Researcher: The target is a DUF3219 domain-containing protein from Bacillaceae: MKQNLFINDFKIEAEQIMHQFVEKDGRKVNKLTIDFIVSHEDYHDVTTLLYKNNFDVKVPDSNLSFQAKISNYATSITNLYEENSKGTFHLELQEM

The starting binder is a nanobody: EVQLVESGGGLVQAGGSLRLSCVASGISGVILIDAWYRQPPGNERDWVATIFDGETEYADSVKGRFTVSRDNAKNTLYLQMNSLEPEDTATYYCWDKILEIWGQGTLVTVSS

Computed backbone of the complex, before any changes:
Amino acid sequence: MKQNLFINDFKIEAEQIMHQFVEKDGRKVNKLTIDFIVSHEDYHDVTTLLYKNNFDVKVPDSNLSFQAKISNYATSITNLYEENSKGTFHLELQEM
Amino acid sequence: EVQLVESGGGLVQAGGSLRLSCVASGISGVILIDAWYRQPPGNERDWVATIFDGETEYADSVKGRFTVSRDNAKNTLYLQMNSLEPEDTATYYCWDKILEIWGQGTLVTVSS
């Protein structure tokens, strides 16, 4: 079952969301690790979203809402212009 | 941990060409390295070129002489530098805007 995640009001249907607390500057902060699939159709919007500096992150099913930066990412997409291609994004978001 | 490593710098005469490479390592997938900057001796780091979603932009001082490109299968960003001038002498850095990380730099010296 996919879970919904919103980043700056952009909806992502994640294949997997993992939530944990990590330590930053003596504080516990939220961290999300997210895997999701991106089609050719959505590629531009996703990459445009990820180029922002600050992210409003909401996971309604987990009642999570926080401000984050990207702490890590990787994608499987090597040919961004191939029609009908799909790729995975691995995204790690850490509360600021 | 993800690291960006530049290569291809060196000493070249004015009018010559160099191709810089920036490779991402420490990762099992593709990252979208997107920009080149340069820091002339004793000066601030200046933007040179950006590639985003297949579109390129250049600083006025390098337009028509430099070309940025990316090979995602190799996790590599390139900068082809032609018609080099002494004013292009600098340490060149690649940048990934998503992770906000810099490479270690590669020195380009253009002699007159």

How does it sit on the target?

Modeller: Structures and binding outcomes here are all computed, with nothing measured. Numbering runs sequentially along each chain rather than by an antibody scheme.

The binder's CDR1 lies along a target strand, using its backbone to hydrogen-bond to Tyr73 and Thr75. CDR2 meets the target helix carrying His44, Thr47, Thr48 and Tyr51. CDR3 sets Ile98 against hydrophobic residues of both helix and strand, and its Glu100 forms a salt bridge with target Lys69. This design is our template until a round improves on it.

Researcher: Binder Leu32 in CDR1 hydrogen-bonds through its backbone to target Tyr73. What does L32I do?

Modeller: Predicted affinity decreases. Ile32 keeps that bond and also touches target Thr47, so the contacts don't explain the loss. Branching next to the backbone may fit poorly here.

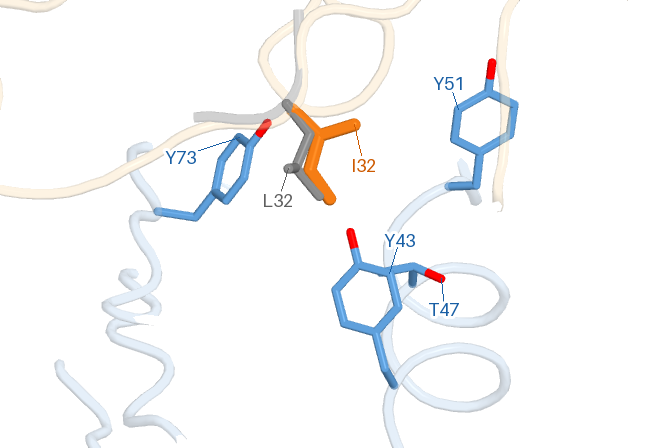
L32I beside target Tyr43, Thr47, Tyr51 and Tyr73, with the old side chain gray, the new one orange and target residues blue. Here and below, any dashes link polar atoms that lie close in one sampled model; only those that persist from model to model count as bonds in the text.

Researcher: What about V30T/G54W/I98Q? Val30 pairs backbones with target Thr75, Gly54's backbone bonds to target Tyr81, and Ile98 nestles among target Leu50, Tyr51, Ile70 and Tyr73.

Modeller: Together they decrease predicted affinity, and the binder cannot be placed reliably. A polar glutamine in that hydrophobic patch is a plausible cause, but no mutation is isolated.

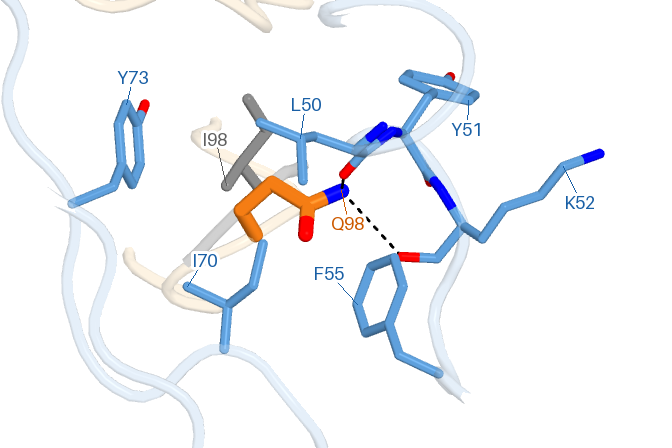
I98Q among target Leu50, Tyr51, Ile70 and Tyr73.

Researcher: Val30 also rests against target Thr75. How does V30E fare alone?

Modeller: It brings a decrease in predicted affinity. The backbone bond survives, but the packing against Thr75 goes, and new contacts from binder Asp34 and Phe52 don't compensate. A carboxylate probably covers this surface less well than valine's methyl groups.

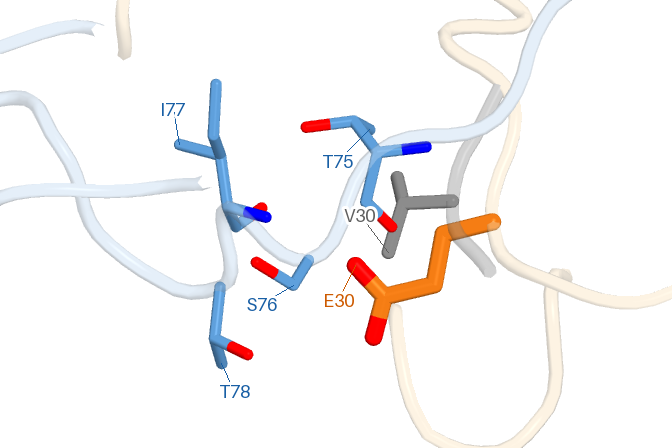
V30E near target Thr75, Ser76, Ile77 and Thr78.

Researcher: In CDR2, Phe52 lies against target Thr47, Thr48 and Tyr51. What happens with F52Q?

Modeller: Predicted affinity increases, and this becomes the template. Gln52 keeps only the Tyr51 contact, while binder Asp34 eases away from that tyrosine and binder Asp53 gains a hydrogen bond to target Thr47. A flexible, polar side chain may let the loop settle better against the helix's threonines.

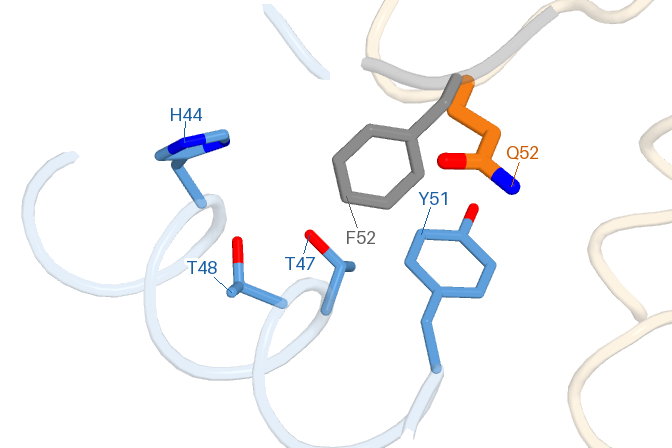
F52Q facing target His44, Thr47, Thr48 and Tyr51.

Researcher: The next round is V30E/L32Y/I98F. In this template Val30 touches target Thr75, Leu32 touches target Tyr73 and Thr75, and Ile98 occupies the hydrophobic patch.

Modeller: Predicted affinity decreases sharply, and no dependable binding arrangement emerges. V30E is already unfavorable alone, and the aromatic rings may add crowding, though their shares cannot be separated.

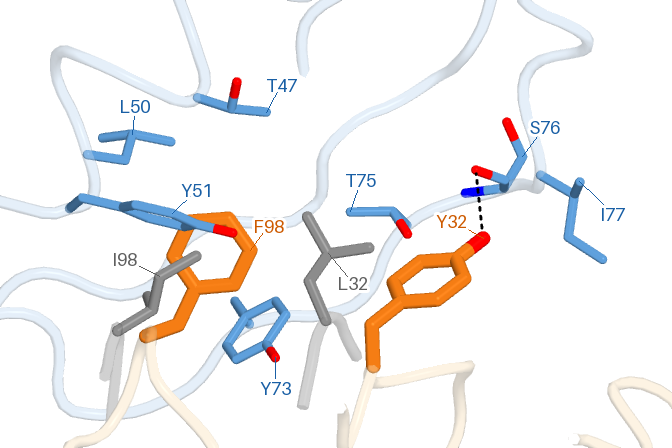
I98F and L32Y with target Thr47, Leu50, Tyr51, Tyr73 and Thr75.

Researcher: And S28N/V30N/D34P, all in CDR1? Ser28 grazes target Ala74, Val30 sits on target Thr75, and Asp34 just reaches target Tyr51.

Modeller: There is a large decrease in predicted affinity, with the binder's position left uncertain. Proline removes a backbone hydrogen-bond donor and could distort the end of CDR1, but either asparagine might contribute too.

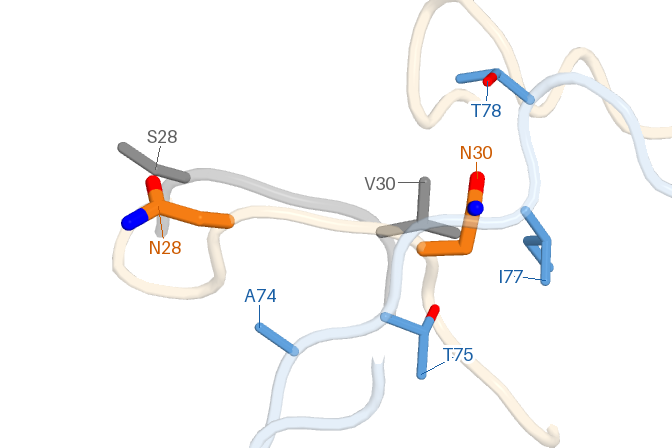
V30N and S28N near target Ala74, Thr75, Ile77 and Thr78.

Researcher: S28T/V30I/L99I changes Ser28 and Val30 again, along with Leu99 in CDR3, which contacts target Asn72 and Tyr73. What follows?

Modeller: An increase in predicted affinity, so all three join F52Q in the template. Ile30 keeps its hold on target Thr75 and extends to Thr78, while Ile99 adds target Ile70 and Ser71. Thr28 still only skims target Ala74. Broader packing by the isoleucines is the likely reason, though neither can be credited individually.

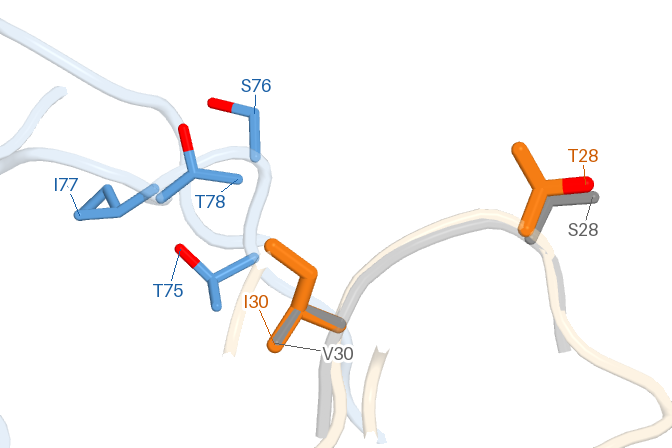
V30I and S28T alongside target Thr75, Ser76, Ile77 and Thr78.

Researcher: Asp96 in CDR3 leans on target Tyr73 and hydrogen-bonds to it. What does D96F give?

Modeller: Predicted affinity decreases steeply, and the complex has no trustworthy geometry. Phenylalanine cannot make that hydrogen bond and needs more room, which suggests that a small polar partner suits this tyrosine.

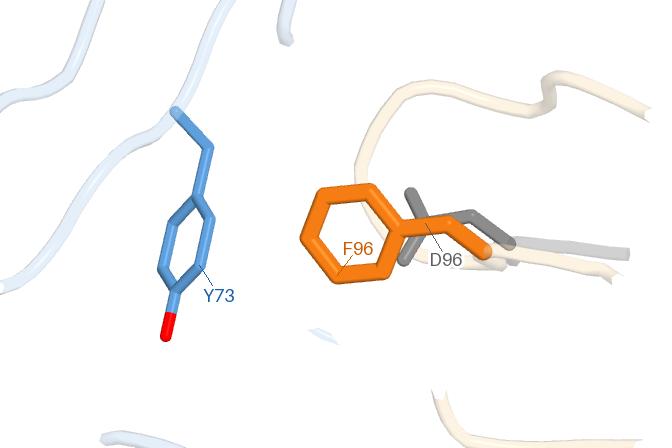
D96F next to target Tyr73.

Researcher: How about I30N/I99L? Ile30 covers target Thr75 and Thr78, and Ile99 runs along target Ile70 through Tyr73.

Modeller: The pair decreases predicted affinity. Asn30 retains just the backbone bond, and Leu99 gives up target Ile70 and Ser71. Lost packing at either site could account for it.

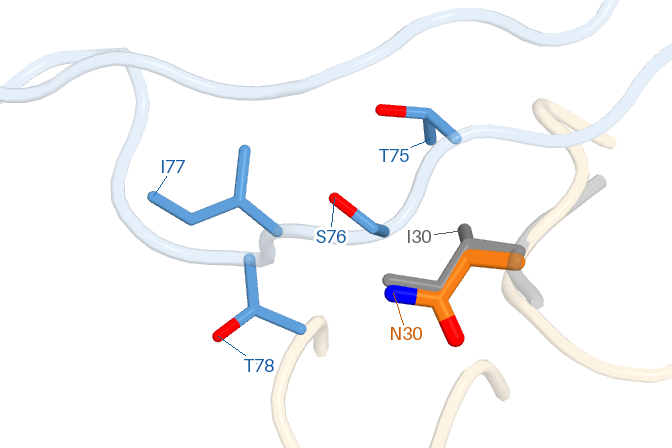
I30N beside target Thr75, Ser76, Ile77 and Thr78.

Researcher: Asp53 in CDR2 rests on target His44 and hydrogen-bonds to it and to Thr47. What does D53S change?

Modeller: Predicted affinity is about the same, so the template keeps Asp53. Ser53 bonds to target Thr47 and Thr48 but loses His44. Elsewhere, binder Leu32 gains a backbone bond to target Tyr51, and binder Ala73 meets target Thr78. The gains and losses seem to cancel.

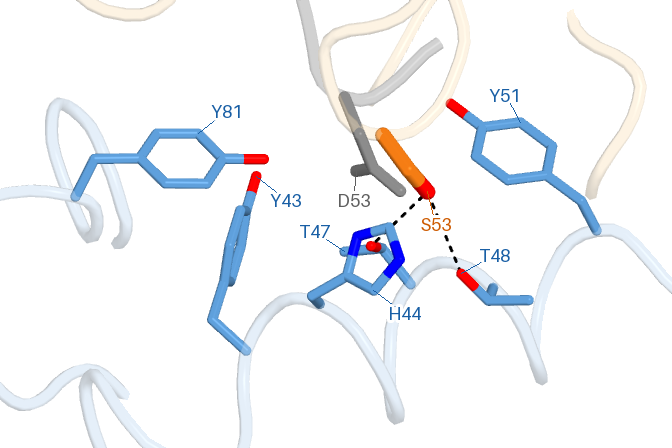
D53S with target His44, Thr47, Thr48 and Tyr81.

Researcher: Consider T28V/L32F/D53G. Thr28 brushes target Ala74, Leu32 engages target Tyr73, and Asp53 bonds to target His44 and Thr47.

Modeller: This round greatly decreases predicted affinity and yields no reliable placement. Phenylalanine may be too bulky at position 32, and glycine removes the side chain that bonds to the helix, but the cause is not isolated.

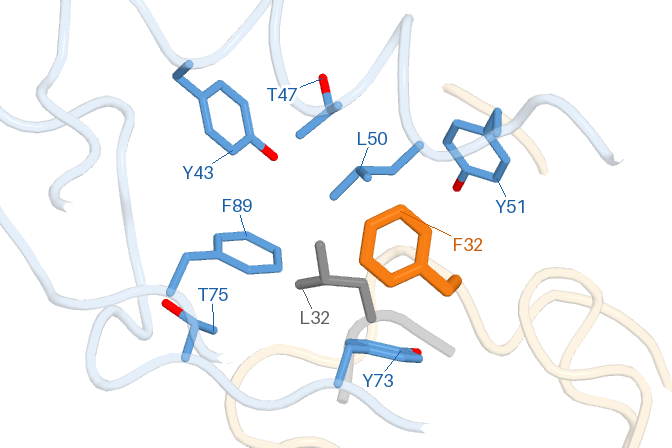
L32F amid target Tyr43, Thr47, Tyr51, Tyr73 and Phe89.

Researcher: What of T28F/I31V/I99M? Thr28 is on the fringe by target Ala74, Ile31 touches target Tyr73, and Ile99 follows the target strand from Ile70 to Tyr73.

Modeller: Predicted affinity decreases. Phe28 remains peripheral and Val31 still reaches target Tyr73, but Met99 loses target Ile70 and Ser71, as leucine does. Isoleucine's shape may suit that strand better, although the other mutations could matter.

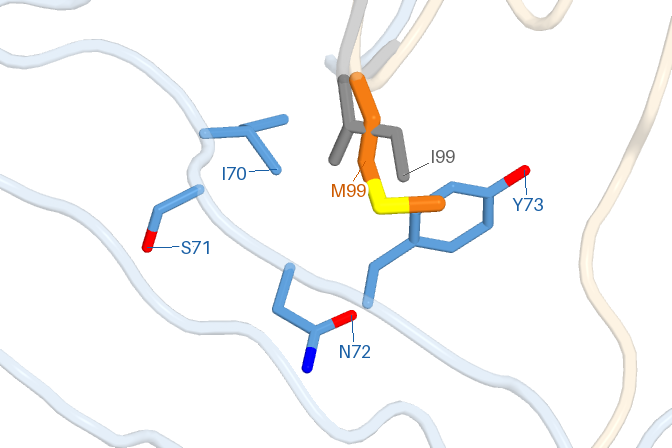
I99M along target Ile70, Ser71, Asn72 and Tyr73.

Researcher: In CDR1, Ile27 contacts target Ala74, and Ile30 contacts target Thr75 and Thr78. How does I27T/I30K compare?

Modeller: It leaves predicted affinity essentially unchanged, and the template stays. Thr27 makes only glancing contact with target Tyr73 and Ala74. Lys30 preserves the backbone bond and the packing on both threonines, so its hydrocarbon stem may stand in for isoleucine.

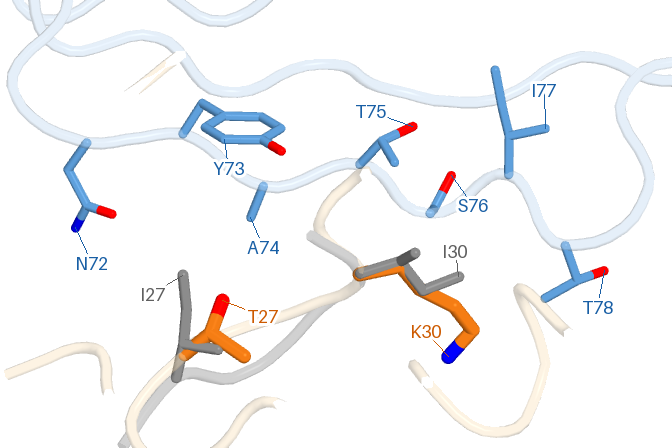
I30K and I27T near target Tyr73, Ala74, Thr75 and Thr78.

Researcher: And I30Y/Q52F/I99L? Ile30 sits on those same threonines, Gln52 on target Tyr51, and Ile99 on target Ile70 through Tyr73.

Modeller: The decrease in predicted affinity is large. Tyr30 adds target Ser76 and Phe52 adds target Thr47, but binder Asp53 loses its bond to Thr47, and Leu99 covers less of the strand. Reversing mutations from earlier favorable rounds probably contributes, while the tyrosine's own effect is unknown.

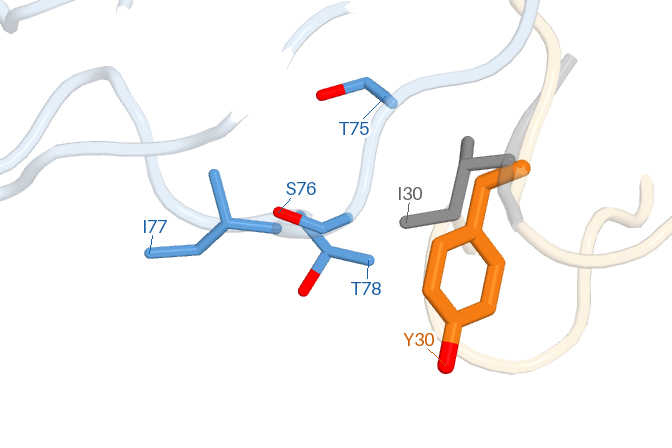
I30Y against target Thr75, Ser76, Ile77 and Thr78.

Researcher: Leu32 lies against target Tyr73 and bonds to it through the backbone. What does L32V do alone?

Modeller: Predicted affinity decreases markedly, with no convincing bound position. Valine, like isoleucine, branches next to the backbone, and it is shorter too. Leucine's reach and more distant branch point both appear to matter.

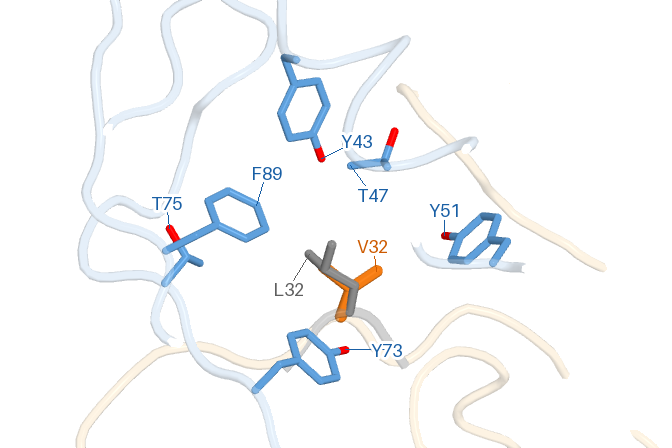
L32V among target Tyr43, Thr47, Tyr51, Tyr73 and Phe89.

Researcher: What happens with I27A/D53S? Ile27 touches target Ala74, while Asp53 bonds to target His44 and Thr47.

Modeller: Predicted affinity increases, making this the template. Ala27 has no lasting target contact. Ser53 rests on target His44, bonds to Thr47 and Thr48, and reaches Tyr81 with a backbone bond. Binder Leu32 gains a backbone bond to target Tyr51.

Since D53S alone is neutral on the same template, I27A appears to make the difference, by itself or together with the serine. A smaller side chain might let the loops settle, but the contacts don't show how.

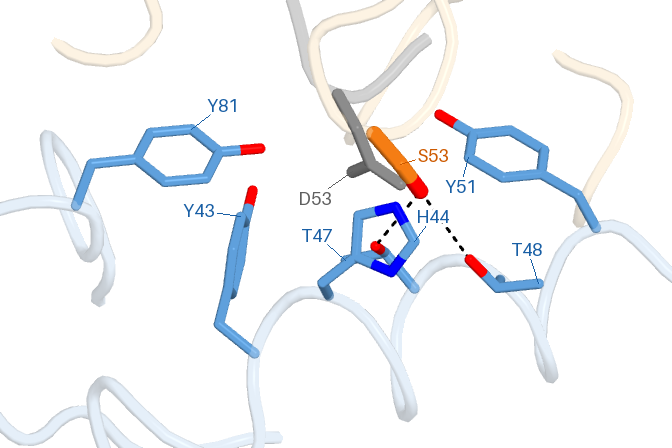
D53S facing target His44, Thr47, Thr48, Tyr51 and Tyr81.

Researcher: Which design is best overall?

Modeller: The one carrying I27A/S28T/V30I/F52Q/D53S/L99I. Its predicted affinity is far above the starting design's, and its interface is modelled with confidence.

Its sequence is: EVQLVESGGGLVQAGGSLRLSCVASGATGIILIDAWYRQPPGNERDWVATIQSGETEYADSVKGRFTVSRDNAKNTLYLQMNSLEPEDTATYYCWDKIIEIWGQGTLVTVSS

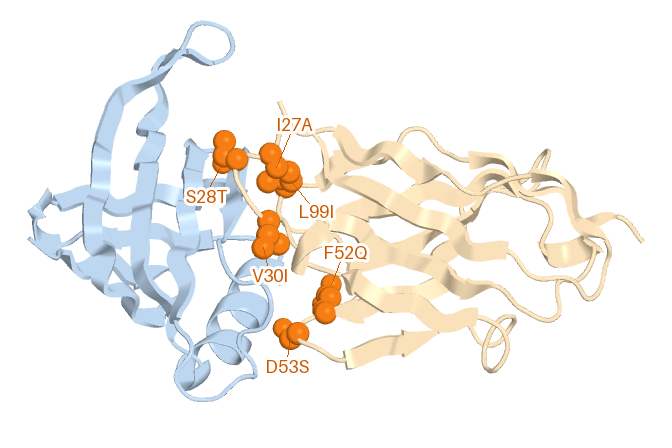
The whole final complex, with the target pale blue, the binder pale orange and side chains that differ from the start as orange spheres.

Researcher: So what does this target want from a binder?

Modeller: The predictions favor a close fit around target Tyr51 and Tyr73. On the binder, that means leucine at 32, a hydrogen-bonding aspartate at 96 and probably isoleucine at 98, whose replacements appear only alongside other mutations. Binder Glu100 keeps its salt bridge to target Lys69, though its worth is untested.

Along the target strand, they favor isoleucine at binder position 99, and at 30 a side chain with enough hydrocarbon to cover target Thr75 and Thr78, such as isoleucine or perhaps lysine. Facing the helix, they favor polar residues: glutamine at 52, and serine at 53 when paired with alanine at 27.

They argue against glutamate at 30, isoleucine or valine at 32, and phenylalanine at 52 or 96. On the weaker evidence of combined mutations, they also disfavor asparagine at 30, proline at 34, aromatic rings at 32 or 98, and glutamine in the hydrophobic patch that binder Ile98 fills.